# Substitutions in a minibinder designed against a Micrococcaceae acyl-CoA thioester hydrolase

The target was an acyl-CoA thioester hydrolase from Micrococcaceae.

Target sequence: MAKSPLTTNAPPEPAGARADPSGVRLRTQVPLRWGDMDAYGHINNVEVLRLLEEARIRAFGAPAHTGSPVGEPLAPLFNELPRHAQALVIEHRVRYLASLEYRDVPAQIDVWVTQLKGAGLTLAYEIRDGVDGTRCVIAETQLAFFDTEAHRLLRLSTQQREQAAAHQDQSPFRGA

Starting binder sequence: MSEFDKRFDEVLRDEAEVAFDFLQDDFDDDDEDFEASPSLEPTPNGVHLVMDSDKAKVEVDVEREGDDIVVNISKKLKRR

Predicted structure:
């Protein structure tokens, strides 16, 4: 029986990326860039939306018509949309709890679903300092799925809705 | 000026830039002059910023909630 941590630098695992085994919220590691830092050593607030995008792509995948990612997402969802589909951002809500400092290690960004509709969903995020675990940002993104050929909202498939529902949890803004 | 007030002003300044970028994301930057009519209005706990153009409207609320700063930014596309 393999121990944890393994005697190697890589654990045994099935091919491709795997979901976070600890549960509903998908844990991603998102690199911070030195160039995103303001003059005072903090990640500039304008970069937070880009970090959220990086996290949701790592968690749920990239749309099929974009790039050529080599790894698999933690929970395939956006990568399984039709090629004529778009996920449009309608709204962000962001709570700045503490300044996010540049570290030469990734930030930890957890991603999950807070609301699921037929043609849309709301994602939630929690950004933590990669060194000390300080909660820096909580956020939500409201997405709508759109069929660019039919010019109308695109309903998620049953399988896609089930995948999203498996990662559904309470909004981080509740009780804050 | 308190440390919180300094943080709030920094976020507010940044959010005007974010709102302008968000307004432009869905439009071709090759073809047309893109004009927005910014407005800024105080609210009981913060500031409401609007960037309004003939193609879209972006609304931003930057508000105090306890010791935190909360930003809500949304976009509504206009019918042609």

All structures and effects on binding described here were computed, and none was measured.

## 1. D14E/E65K/N72L

The starting binder served as the working design, and three of its residues were replaced together. In helix 1, D14 had hydrogen-bonded to target N45 and packed against N45 and V46. E65, in strand 3, had formed a salt bridge with target R95, and N72, in strand 4, a hydrogen bond with target E91.

The design was expected to be a much weaker binder and was discarded. It could not be placed reliably on the target. Lysine facing an arginine may have caused repulsion, and leucine could not supply the asparagine's hydrogen bond, but the effects of the substitutions were not separable.

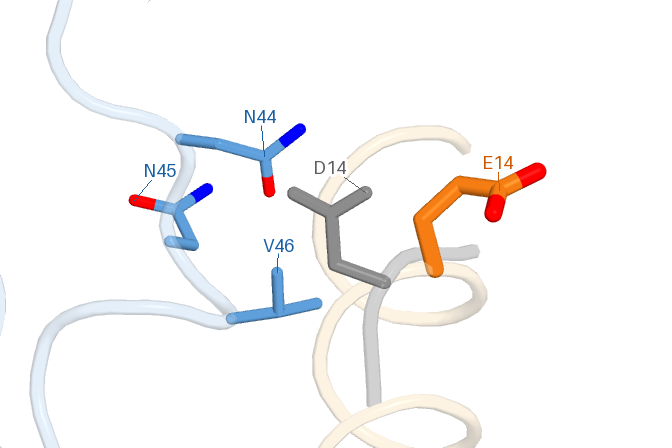
D14E overlaid on the earlier design's pose near target N44, N45 and V46, with the old side chain in gray, the new one in orange and target residues in blue. The close-ups each come from a single predicted structure, whose polar contacts are dashed; a bond that most other predictions lack is treated as absent in the text.

## 2. D14N

Binder D14, which lay against target N45 and V46, was exchanged for its neutral amide counterpart.

Predicted binding was essentially unchanged, and D14 was retained. N14 still packed against target V46 but hydrogen-bonded to N44 instead of N45. One polar contact apparently made up for the other, suggesting that the negative charge was dispensable here.

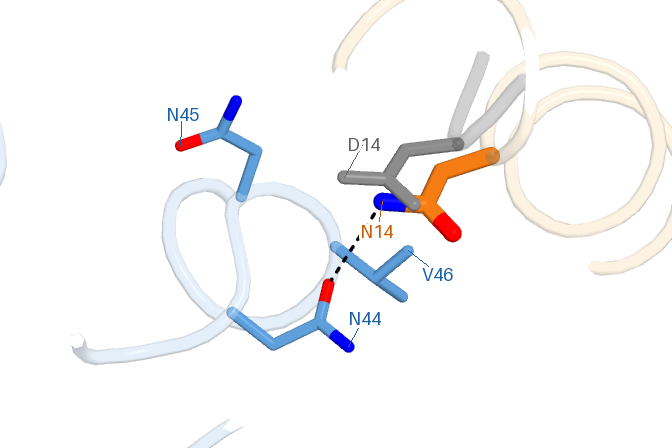
D14N beside target N44, N45 and V46.

## 3. E65Q

Glutamine replaced binder E65, the strand 3 residue that paired with target R95.

The substitution was computed to be strongly unfavorable and was dropped. No dependable binding mode emerged. Because glutamine has nearly the size and shape of glutamate, the loss of charge opposite the arginine was the likeliest cause.

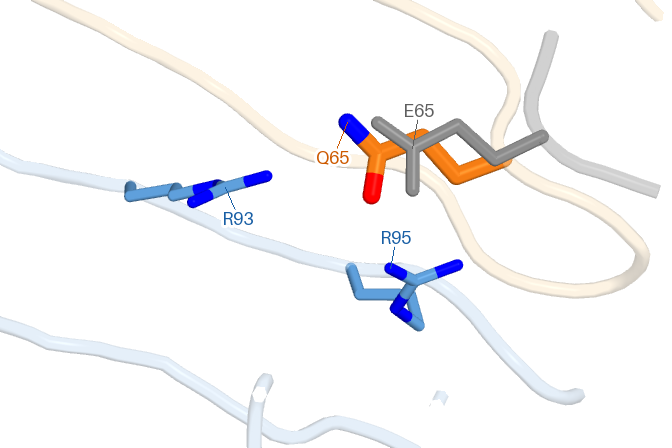
E65Q superimposed on the earlier design's pose, with target R93 and R95.

## 4. F22Y

Binder F22, in helix 1, had rested against target V89. Tyrosine added a hydroxyl group to its ring.

The design came out level with the working design in the prediction, so F22 stayed. Y22 packed against target H92 and hydrogen-bonded to it, while binder E10 gained contact with target Y40. These gains may simply have offset the lost hydrophobic contact with V89.

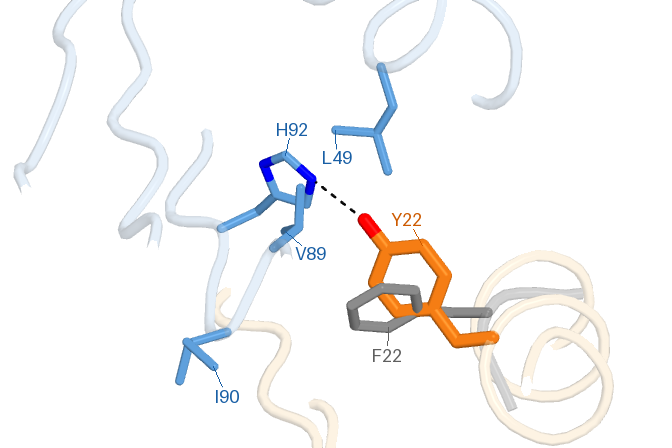
F22Y among target L49, V89, I90 and H92.

## 5. D68I/I69D/S74Y

All three substitutions lay in binder strand 4. D68 had packed against target R95 and L97 and formed a salt bridge with R95. I69 had made a backbone hydrogen bond with target Y96, and S74 had touched target E91.

Together they were predicted to impair binding severely and were rejected. The arrangement of the complex became uncertain. Isoleucine could not form the salt bridge, aspartate is poorly suited to β-strands, and tyrosine needs far more room than serine. Any of these could have contributed.

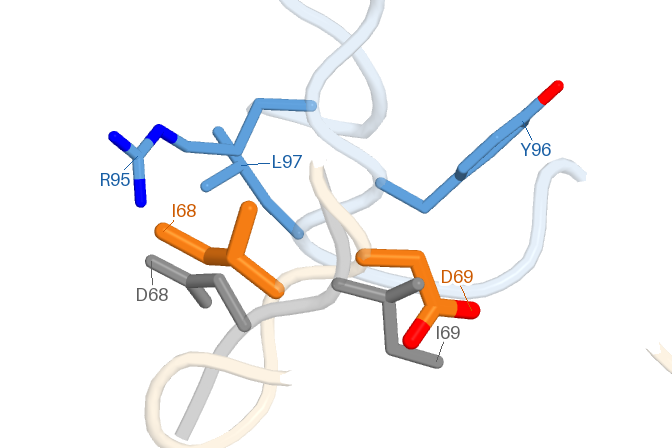
D68I and I69D overlaid on the earlier design's pose, next to target R95, Y96 and L97.

## 6. V71W

Tryptophan was introduced at binder V71, in strand 4. The valine had paired with target V94 through the backbone and packed against target Y96.

In the prediction this design scored below the working design, which was kept. It gave no well-defined pose. A plausible reading was that a large aromatic ring did not fit where the compact valine had allowed the two backbones to meet.

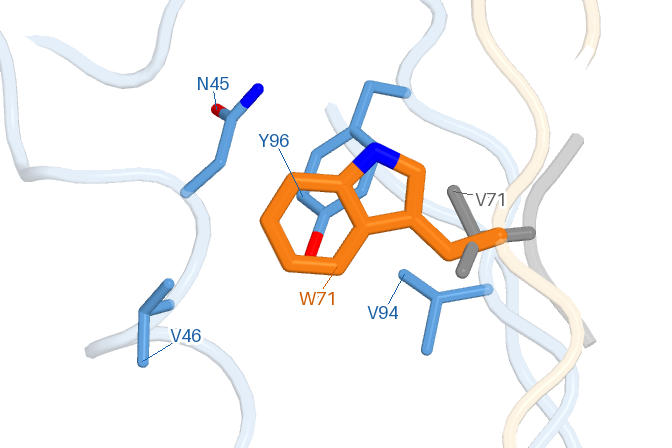
V71W with target N45, V46, V94 and Y96.

## 7. V11A/F22L/I73R

In binder helix 1, V11 had touched target Y96 and F22 had touched target V89. In strand 4, I73 had both packed against target H92 and hydrogen-bonded to it through the backbone.

The triple substitution came out far behind in the prediction and was not carried forward. The binder had no credible placement. Two hydrophobic side chains had been made smaller and a third replaced by a charged one, which probably eroded nonpolar packing, although no single substitution could be blamed.

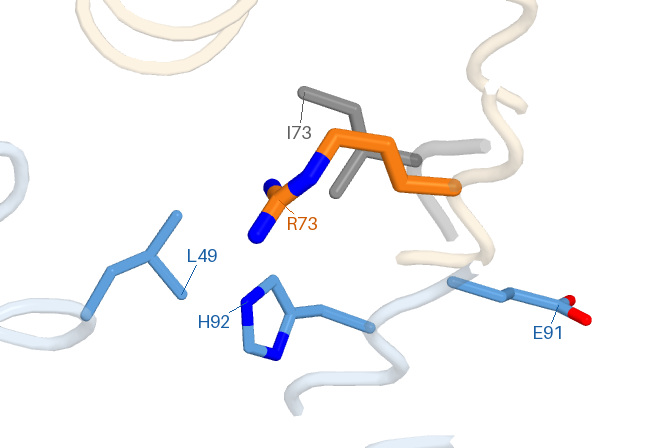
I73R superimposed on the earlier design's pose, near target L49, E91 and H92.

## 8. E65R

Arginine took the place of binder E65, the salt-bridge partner of target R95.

This design was expected to be a far weaker binder and was set aside. Its position on the target was unresolved. A positive side chain would have removed the attraction to R95 and might also have repelled it. Together with E65Q, the result pointed to a need for negative charge at this position.

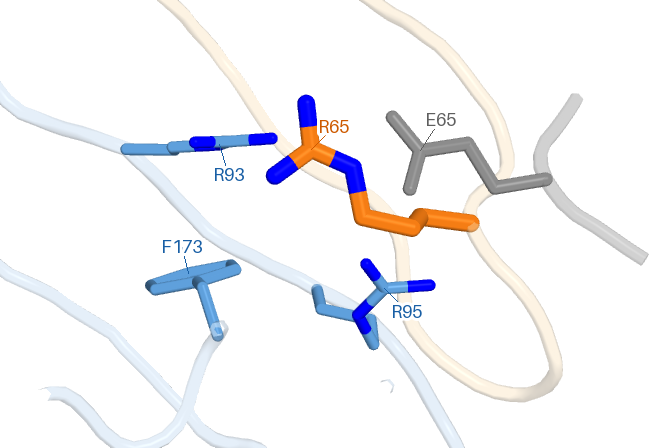
E65R overlaid on the earlier design's pose, with target R93, R95 and F173.

## 9. V11I

Binder V11, which packed against target Y96 from helix 1, was lengthened by one carbon to isoleucine.

The substitution was predicted to improve binding, and this became the working design. I11 kept the contact with target Y96 and also reached N45. Binder E10 now packed against target Y40, whereas binder D14 no longer packed against N45. The slightly larger hydrophobic side chain probably filled the space between the helix and the target more completely.

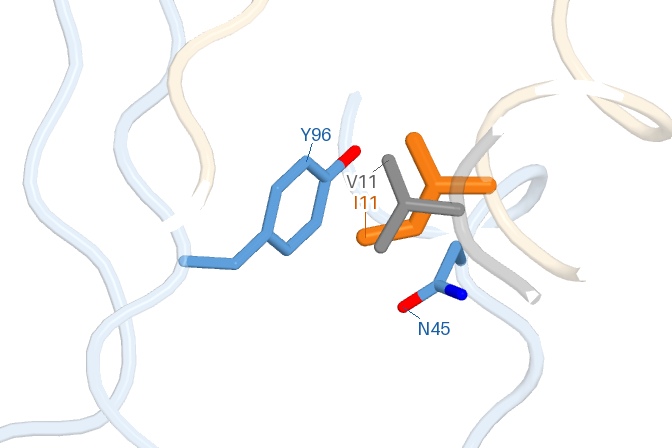
V11I beside target N45 and Y96.

## 10. K75P

Proline was placed at binder K75, whose backbone had hydrogen-bonded to target I90 at the far end of the paired stretch of strand 4.

The change was computed to be unfavorable, and K75 was retained. The binder adopted a different pose, in which P75 made no persistent contact with the target. Proline lacks a backbone amide hydrogen and restricts the chain's geometry, so it probably disrupted the strand pairing.

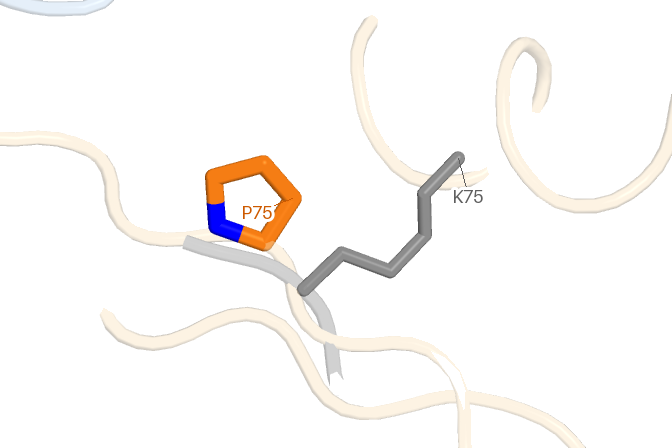
K75P, with the previous binder superimposed on the new pose and no target residue near enough to be drawn.

## 11. D68E

Binder D68 had packed against target R95 and L97 and formed a salt bridge with R95. Glutamate preserved its charge and added one methylene group.

The design scored far below the working design in the prediction and was not adopted. No reliable complex was obtained. The contacts did not explain so large an effect from a conservative substitution, since glutamate could in principle make the same salt bridge.

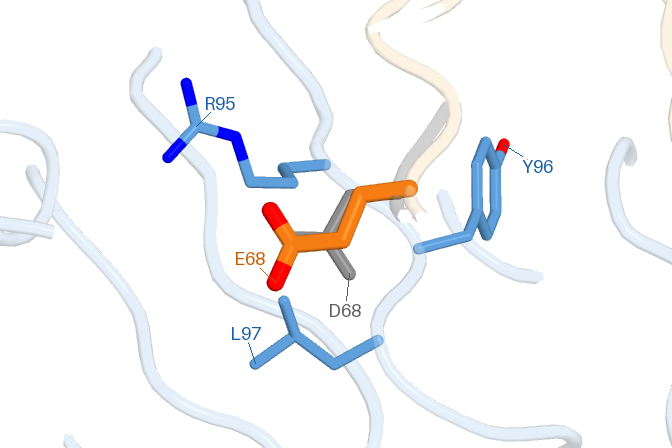
D68E near target R95, Y96 and L97.

## 12. V70T

In the working design, V70 of binder strand 4 lay against target R93 and R95. Threonine kept its branched shape but exchanged a methyl group for a hydroxyl.

This was predicted to impair binding greatly, so V70 stayed. The docking of the binder was again uncertain. Arginine side chains have long nonpolar stems, and valine may have packed against them better than the more polar threonine could.

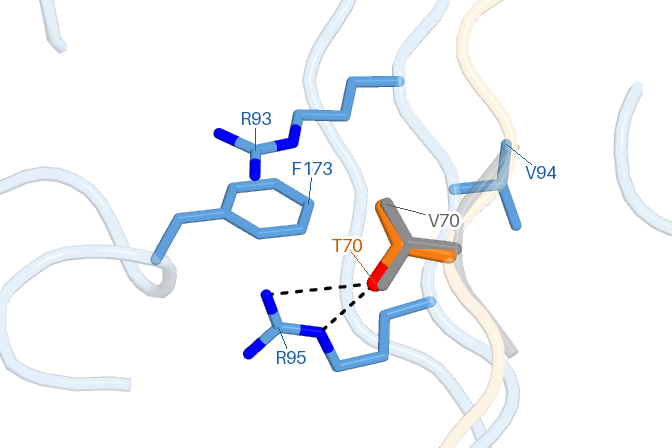
V70T with target R93, V94, R95 and F173.

## 13. E15F/V18Y/D68E

Two substitutions in binder helix 1 were combined with D68E in strand 4. E15 had only grazed target Y96 in the working design, and V18 had packed against target V46. D68 had contacted target R95 and L97, including the salt bridge to R95.

The combination came out ahead in the prediction and became the working design. F15 packed against target N45, V46 and Y96, Y18 remained on V46, and E68 reproduced the aspartate's contacts. Binder R7 gained a hydrogen bond to target N45, and binder I73 packed against target H92. Binder D14 regained its packing on N45 but lost that on V46.

Broader aromatic packing by the helix was a plausible source of the gain, but neither helix substitution was tested alone. Because D68E by itself had been strongly unfavorable in the prediction, its effect seemed to depend on the surrounding sequence.

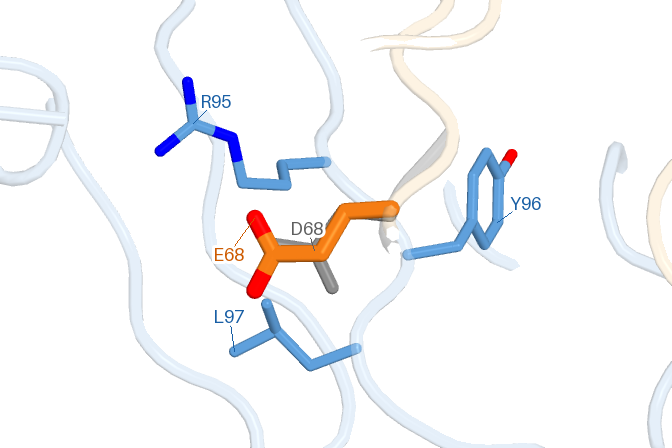
D68E beside target R95, Y96 and L97.

## 14. Q24R

Arginine replaced binder Q24, a helix 1 residue that had made no lasting contact with the target.

The design was expected to be a stronger binder and was taken as the working design. R24 did not engage the target either, and binder E65 lost a salt bridge to target R93. The contacts therefore did not account for the gain, which may have arisen indirectly within the binder.

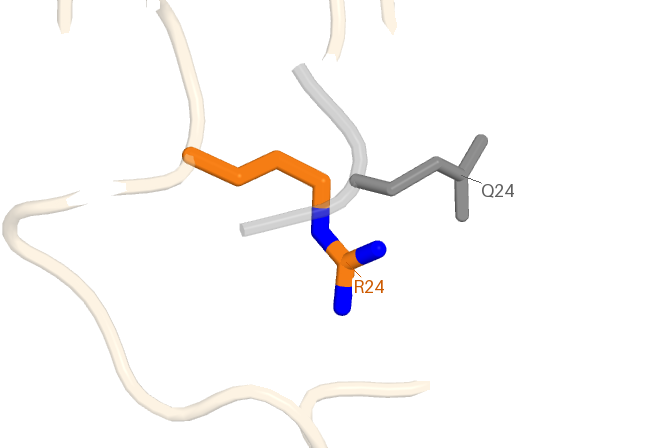
Q24R, with the previous binder overlaid on the new pose and no target residue within drawing distance.

## 15. V71F

Phenylalanine was substituted for binder V71, which packed against target Y96 and made a backbone hydrogen bond with target V94.

The substitution was computed to be highly unfavorable and was rejected. The pose shifted, with F71 packing against target H92 and pairing with its backbone instead. Binder E65 exchanged target R95 for R93, while binder D67 and E68 came to rest on R95 and R93, respectively. In the helix, E10 lost its packing on target Y40 and D14 its packing on N45. The strand appeared to have slipped by two residues, suggesting, as with V71W, that an aromatic ring was too bulky for the original site.

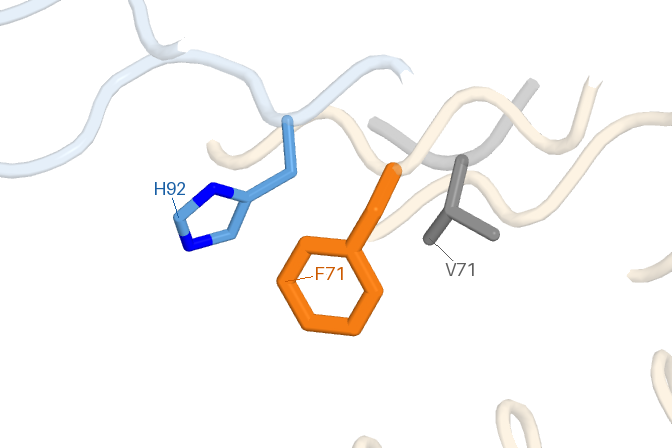
V71F near target H92, with the previous binder superimposed on the new pose.

## Final design and preferences of the target

The best design overall was design 14, which carried V11I/E15F/V18Y/Q24R/D68E. It scored far above the starting binder in the prediction, and its interface was modelled with confidence.

Final binder sequence: MSEFDKRFDEILRDFAEYAFDFLRDDFDDDDEDFEASPSLEPTPNGVHLVMDSDKAKVEVDVEREGDEIVVNISKKLKRR

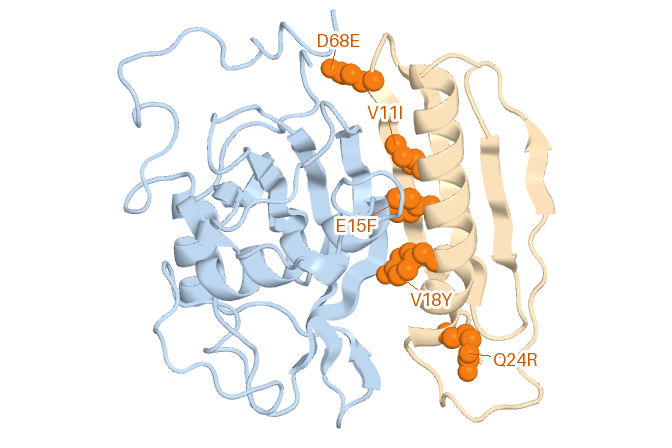
The final complex, with the target in pale blue, the binder in pale orange and the side chains that differ from the start as orange spheres.

The predictions favored a binder strand paired along the target's strand, with binder I69, V71, I73 and K75 hydrogen-bonding through the backbone to target Y96, V94, H92 and I90, respectively. Compact hydrophobic side chains suited binder positions 70 and 71. Opposite target R95, the predictions favored glutamate at binder position 65, and every working design also kept an acid at 68.

On binder helix 1, they favored hydrophobic and aromatic coverage of target N45, V46, L49 and Y96, supplied by I11, F15 and Y18, although only I11 was tested alone. Binder position 14 accepted aspartate or asparagine, and position 22 phenylalanine or tyrosine. Arginine was preferred to glutamine at 24 without an evident contact.

The predictions disfavored a neutral or positive residue at binder position 65, polar threonine at 70, aromatic bulk at 71 and proline at 75. Glutamate at 68 was tolerated only in the design that also introduced the two aromatic helix residues.